Substitutions in a minibinder against a bacterial RibD C-terminal domain protein

Target sequence: MKVILVAALSADGLLARDGDDFSMDWTSPEDVKLFVRVTKEAGVIIMGSRTFATTIAAGRRLPGRKMVVYTSKEHIEHERADATEFTSDAPAVVLERLAQEGYKSVALCGGAAVYDMFLQAGLVDEVYISVEPVLFGTGMTLARSGLDIRLKLLETEQLNENTCMMHYEVQR

Starting binder sequence: MKKEKIKELEESFERNADKLLELYELIKKNEGDEYNEDLQDLLVDAAKLTIAKFFKEYEEIKKEQ

Computed backbone of the complex, before any changes:
Amino acid sequence: MKVILVAALSADGLLARDGDDFSMDWTSPEDVKLFVRVTKEAGVIIMGSRTFATTIAAGRRLPGRKMVVYTSKEHIEHERADATEFTSDAPAVVLERLAQEGYKSVALCGGAAVYDMFLQAGLVDEVYISVEPVLFGTGMTLARSGLDIRLKLLETEQLNENTCMMHYEVQR
Amino acid sequence: MKKEKIKELEESFERNADKLLELYELIKKNEGDEYNEDLQDLLVDAAKLTIAKFFKEYEEIKKEQ
């Protein structure tokens, strides 16, 4: 099972401003296209319940993707209930279940708690980071203290005049 | 206070609408692109979410006062 983290960051490396869980009003449409590309290739989207409820990039109705939403409560009424799983299981348990269902890879699409949970478990294999042309100064970080994860650059792409993407492999 | 919260909600809606327009322009600029059907589906879903969020928040502000 290949686990791919995809995130948009400010130029100073933040997922969001202080007190703001949503990243859509400062991200570019080319970042949305990156999200669409990565999730289509993966076939499964894993995200937190806040991301699922509140962001354009949530992809709730994107065809051809299975959705896995981390929550302590289940939301039953969704248009894609048969393609959406709500869970509180440990990351390794979720990935094993998805592998048994025949999936080969998953895309982690946020928020910060979901990213941190999979990073702390040592389960992330690849990272896509887009860097948007904004500085927040303070805000929500991608990773928590206690991580020392080494990355190998596989590819970089200029997505538009002001936004660049880096694609990394996690080194073990 | 209520008027200020409604103004903030309207400004948030305008920012989200601007993002939808930027996505629409990208789709038009890249006609024939492999991902355009997915982007179009996302645009429709995002537009519905944006509208639903506006009405939900408006009702919440209305109930506070």

The binder is a 65-residue helical hairpin. Its first helix meets the target around Met24, Asp25 and Pro29. Its second crosses the target helix bearing Val32, Lys33, Val36 and Lys40 and reaches the loop around Arg60. All structures and binding effects here are computed, and none is measured. Substitutions are always in the binder, and each candidate is made from and compared with the incumbent, the best design so far.

The first candidate changes glutamate 22 to methionine and leucine 23 to phenylalanine. Both originals rest on target Pro29, and the leucine also on Val32. It is a poorer predicted binder. Phenylalanine keeps the leucine's partners, but methionine only grazes Pro29, and binder Arg15 loses its salt bridge to target Asp25. The bulkier ring may unsettle the helix.

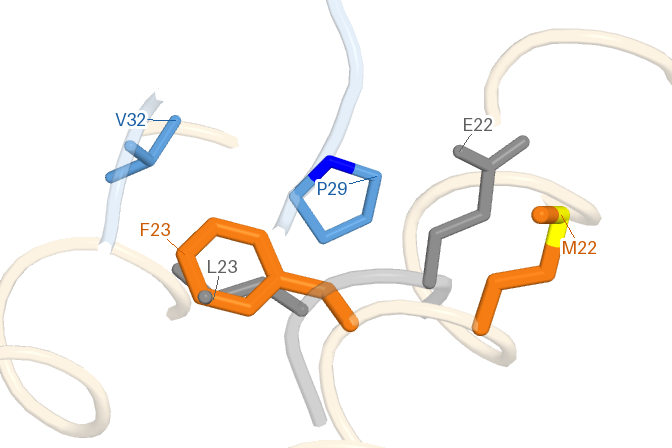
Leucine 23 to phenylalanine and glutamate 22 to methionine by target Pro29 and Val32, with old side chains gray, new ones orange and target residues blue. Throughout, dashed lines are the polar contacts of just the one model drawn; the text counts only contacts that most of the models share.

Next come leucine 39 to alanine and aspartate 45 to serine. The leucine packs against target Val32, Lys33 and Val36, and the aspartate pairs with target Arg61. The result is a poorer predicted binder. Both replacements make only faint contact, so lost packing, the lost salt bridge or both could be responsible.

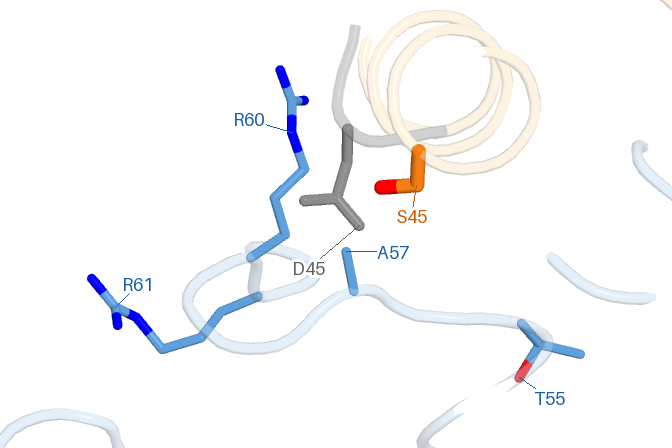
Aspartate 45 to serine, with target Thr55, Ala57, Arg60 and Arg61.

Glutamate 22 to valine, at the contact with target Pro29, is paired with aspartate 33 to glycine, at a salt bridge to target Lys33. This is a far poorer predicted binder, with no reliable bound position. Valine suits helices poorly, and glycine removes a charge and loosens the connecting loop; either might matter.

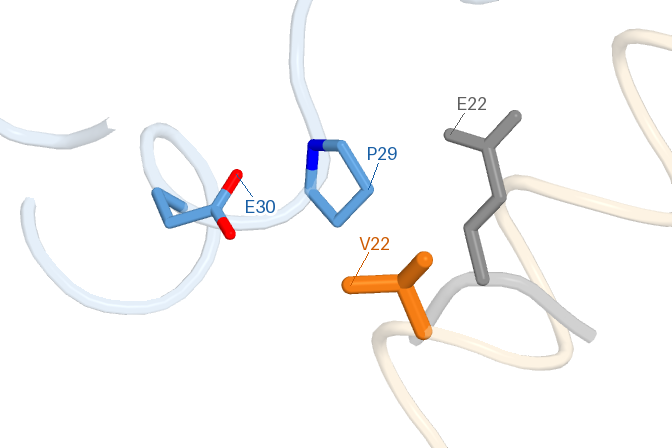
Glutamate 22 to valine near target Pro29 and Glu30.

Another candidate combines leucine 26 to methionine, tyrosine 35 to aspartate, alanine 46 to glycine and lysine 53 to tyrosine. On the target, the leucine touches Pro29, the tyrosine Val36, Arg37 and Lys40, the alanine Ile56, and the lysine just brushes Phe22. It is a better predicted binder and becomes the incumbent. Binder Met26 reaches target Pro29, Glu30 and Lys33, binder Asp35 forms salt bridges with target Lys33 and Lys40, and binder Tyr53 packs on target Phe22. The glycine makes little contact. Charge matching and broader packing plausibly help, though no substitution can be credited alone.

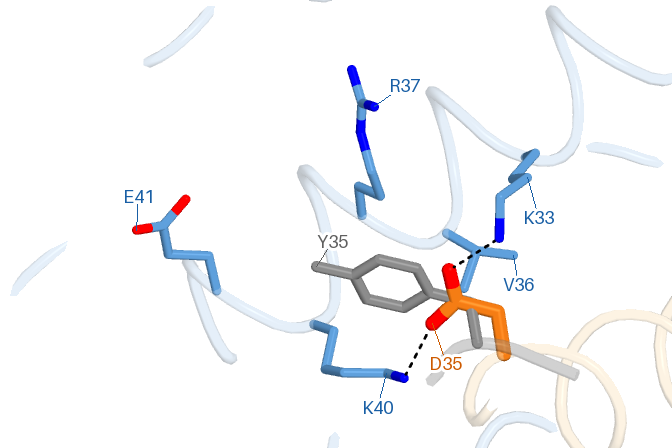
Tyrosine 35 to aspartate among target Lys33, Val36, Arg37 and Lys40.

Leucine 39 to phenylalanine and tyrosine 53 to leucine alter the residues lying on target Val32 and Lys33, and on Phe22, respectively. The candidate is a far poorer predicted binder, and its placement is uncertain. A ring may be too large at 39, or missed at 53.

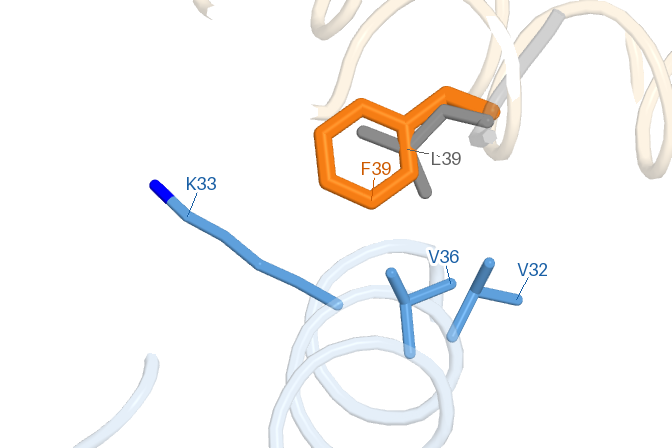
Leucine 39 to phenylalanine beside target Val32, Lys33 and Val36.

With leucine 20 to alanine and leucine 49 to asparagine, the contacts in question are target Met24 for the former and Phe22 and Thr55 for the latter. Together they give a poorer predicted binder. Alanine has no lasting contact, asparagine hydrogen-bonds to the backbone of target Thr54, and binder Tyr53 leaves target Phe22. The polar bond probably cannot repay the lost hydrophobic packing.

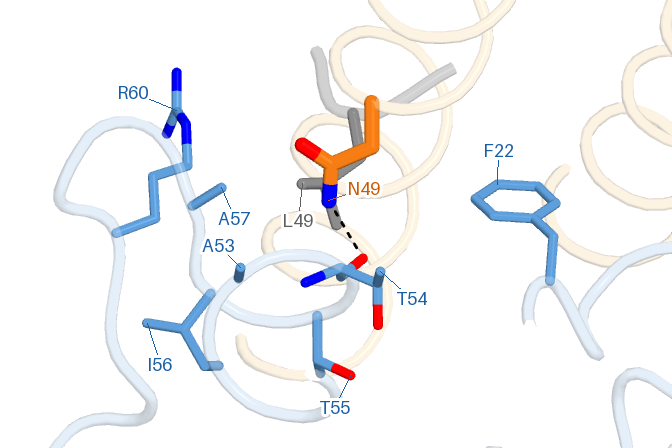
Leucine 49 to asparagine, with target Phe22, Thr54 and Thr55.

Now asparagine 16 goes to serine and lysine 19 to methionine. The asparagine hydrogen-bonds to the backbone of target Met24 and Asp25, while the lysine lies against Asp25 and Trp26. This better predicted binder takes over as incumbent. Serine keeps the Asp25 backbone bond, methionine packs on target Met24, Ser28 and Pro29, and binder Ser12 and Arg15 gain hydrogen bonds to Asp25. A small polar residue beside a flexible nonpolar one may let the helix sit closer.

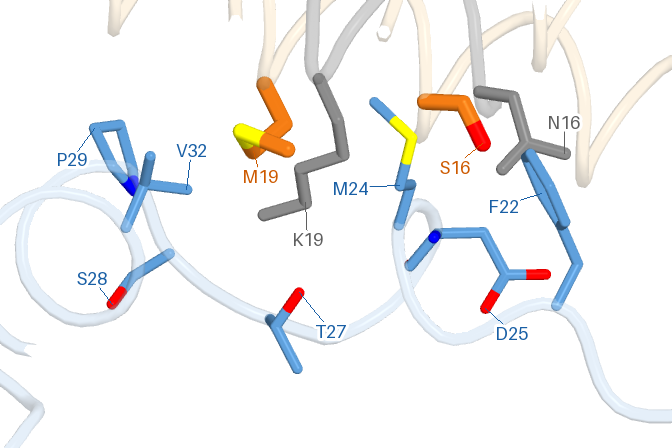
Lysine 19 to methionine and asparagine 16 to serine along target Met24, Asp25, Ser28 and Pro29.

The following candidate has serine 12 to methionine, serine 16 to asparagine, glutamate 22 to leucine and glutamate 57 to aspartate. Both serines bond to target Asp25, while binder Glu22 touches target Pro29 and binder Glu57 sits near the like-charged target Asp20. It is a far poorer predicted binder, lacking a dependable docking. Methionine cannot replace the hydroxyl at 12, which is one possible cause.

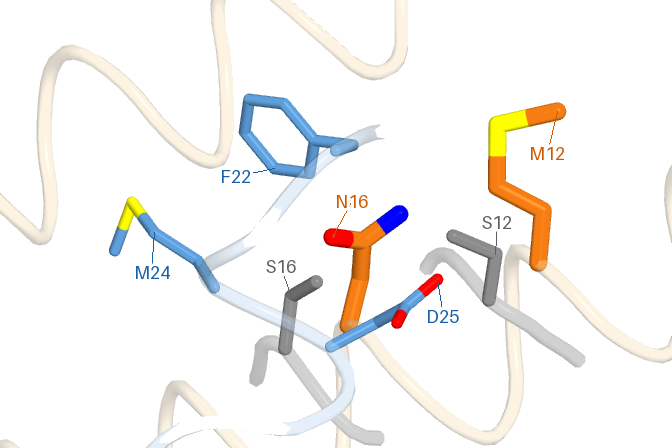
Serine 16 to asparagine and serine 12 to methionine, overlaid on the incumbent's pose by target Phe22, Met24 and Asp25.

Serine 16 to histidine comes with aspartate 45 to tryptophan. The serine bonds to the target's Asp25 backbone, and the aspartate by now pairs with target Arg60. A far poorer predicted binder results. Histidine packs on target Phe22, Met24 and Asp25, and tryptophan spreads from target Thr55 to Ala58, but the serine's hydrogen bond and the salt bridge are gone. Binder Arg15 also loses its backbone bond to Asp25, suggesting that bulk displaces the helix.

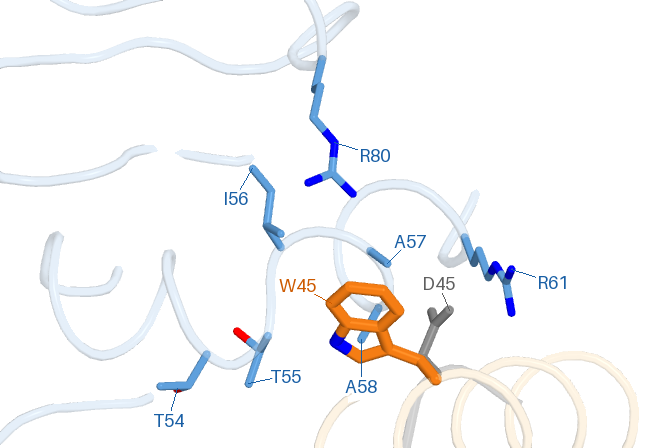
Aspartate 45 to tryptophan against target Thr55, Ile56, Ala57 and Ala58.

Then come serine 16 to isoleucine, beside target Met24 and Asp25, and methionine 26 to glutamine, over target Pro29, Glu30 and Lys33. This makes a far poorer predicted binder with no trustworthy complex. Isoleucine has no hydroxyl and glutamine is more polar than methionine, so each may mismatch its surroundings.

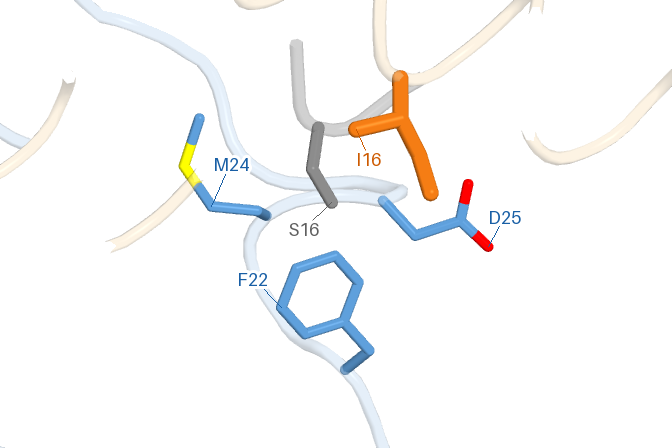
Serine 16 to isoleucine by target Phe22, Met24 and Asp25.

Methionine 26 to phenylalanine and leucine 39 to glutamate affect the packing around target Pro29 and Val32, respectively, with both originals touching target Lys33. The pair yields a far poorer predicted binder whose position is unresolved. Burying a charge against valine is probably costly, and the rigid ring may also fit badly.

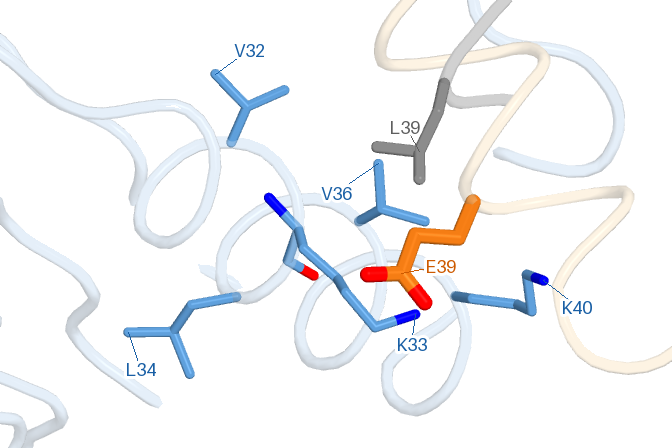
Leucine 39 to glutamate, superimposed on the incumbent's pose near target Val32, Lys33 and Val36.

The next set is leucine 20 to threonine, glutamate 22 to aspartate, glutamate 34 to phenylalanine and tyrosine 53 to methionine. In order, the originals graze target Met24, rest on Pro29, bond through the backbone to Lys40 and pack on Phe22. It is a far poorer predicted binder. No convincing complex emerges, so contacts cannot identify the cause.

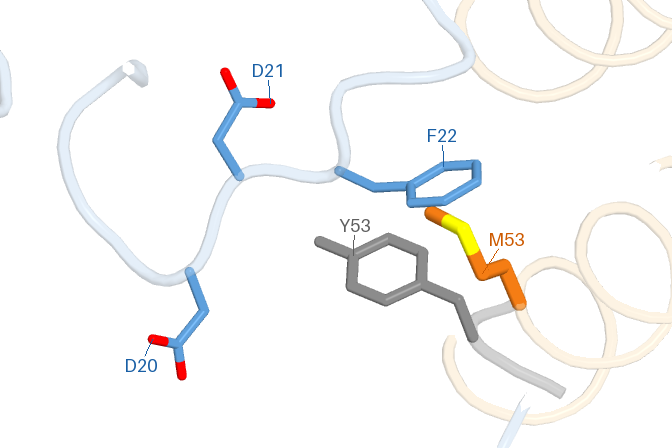
Tyrosine 53 to methionine near target Asp20, Asp21 and Phe22.

Leucine 42 to methionine is tried with glutamate 57 to aspartate. The leucine nestles among target Val32, Phe35 and Leu62, and the glutamate lies near target Asp20. This one is a poorer predicted binder. Aspartate stays clear of the target, while methionine loses Leu62, so branched leucine probably fills this hydrophobic patch better.

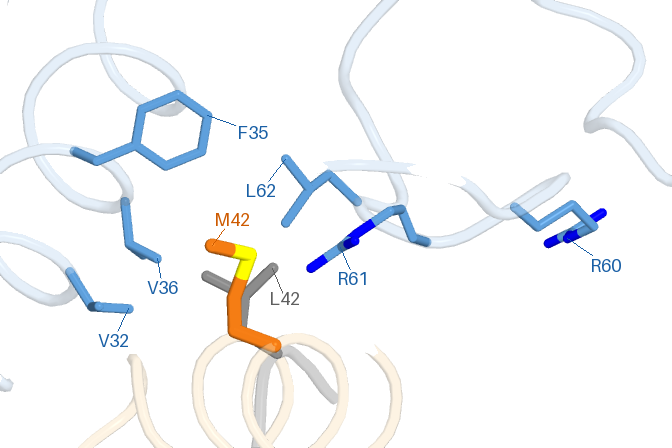
Leucine 42 to methionine among target Val32, Phe35 and Leu62.

A further candidate carries methionine 19 to phenylalanine, leucine 21 to glycine, aspartate 45 to alanine and tyrosine 53 to methionine. The methionine touches target Met24, Ser28 and Pro29, the leucine nothing consistently, the aspartate Arg60 and the tyrosine Phe22. It is a far poorer predicted binder. Phenylalanine adds target Thr27 and Val32 and the new methionine retains Phe22, but binder Ser16 loses its bond to target Asp25. Crowding by the ring or helix destabilization by glycine could explain it.

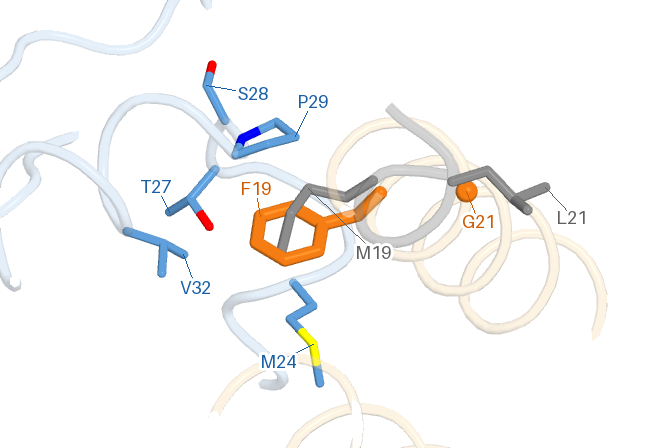
Methionine 19 to phenylalanine and leucine 21 to glycine, with target Met24, Thr27, Ser28, Pro29 and Val32.

Aspartate 45 to alanine, at the salt bridge with target Arg60, is next combined with glutamine 65 to asparagine, away from the interface. The candidate is an about equally good predicted binder, and the incumbent stays. Alanine only skims target Ala58, so the salt bridge appears dispensable.

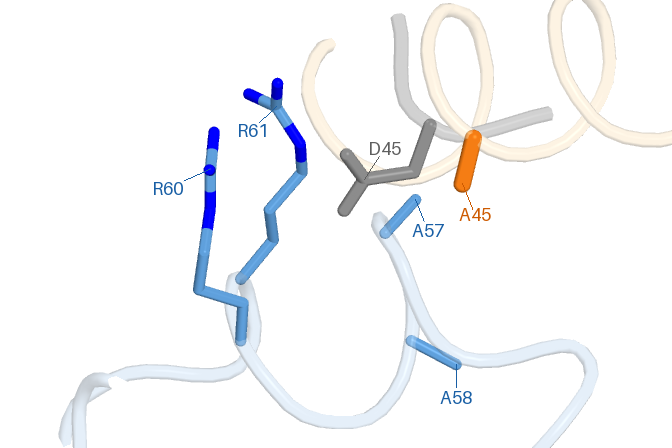
Aspartate 45 to alanine near target Ala58, Arg60 and Arg61.

Aspartate 41 to isoleucine accompanies aspartate 45 to alanine. The former lightly touches target Arg60 and Pro63, and the latter pairs with Arg60. This is a better predicted binder and the new incumbent. Isoleucine packs on target Arg60 and Leu62, alanine settles on Ala58, and binder Lys48 bonds to the Ala58 backbone. Since the alanine made little difference in the previous candidate, isoleucine probably drives the gain by extending the hydrophobic contact beside binder Leu42.

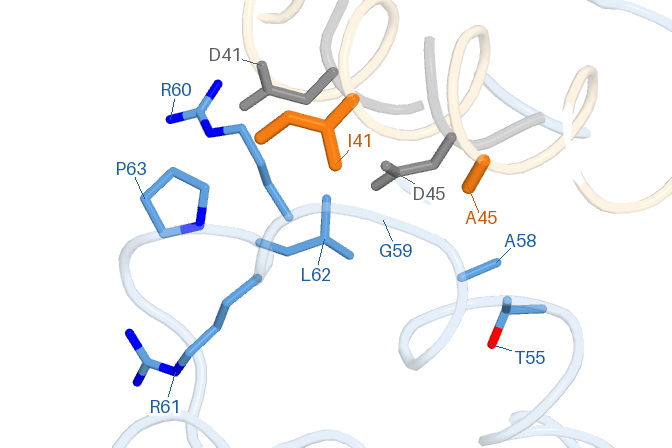
Aspartate 41 to isoleucine and aspartate 45 to alanine against target Ala58, Arg60 and Leu62.

That design is the best overall, a far better predicted binder than the start, with a confidently modelled interface. It carries Ser16, Met19, Met26, Asp35, Ile41, Ala45, Gly46 and Tyr53.

Final binder sequence: MKKEKIKELEESFERSADMLLELYEMIKKNEGDEDNEDLQILLVAGAKLTIAYFFKEYEEIKKEQ

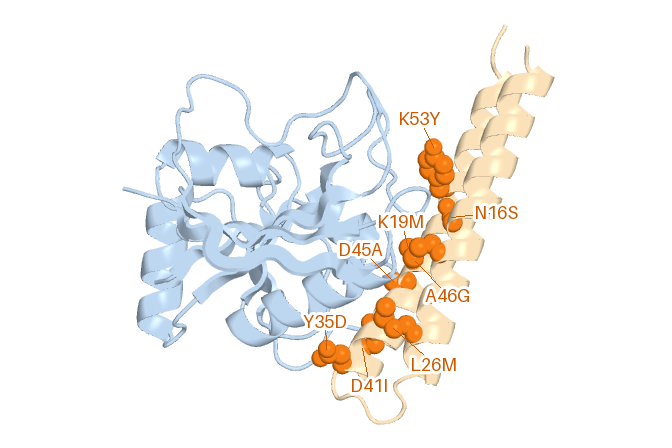
The whole final complex, with the target pale blue, the binder pale orange and side chains that differ from the start as orange spheres.

On the first helix, the predictions favor small hydroxyl residues at 12 and 16, which join Arg15 in holding target Asp25, and methionines at 19 and 26 around target Pro29. They favor acids at binder 33, 35 and 38, facing the target's Lys33, Lys40 and Arg65. The hydrophobic center suits leucines at 39 and 42 against target Val32, with isoleucine at 41 reaching target Leu62. Beyond it, alanine suffices at 45, Leu49 covers target Thr55, and Tyr53 packs on target Phe22.

The predictions disfavor candidates with larger residues at 16, phenylalanine at 19, 23, 26 or 39, tryptophan at 45, small or polar replacements for the interface leucines, or replacements for Glu22 or Tyr53. All of these came with other substitutions, so they are cautions rather than isolated effects.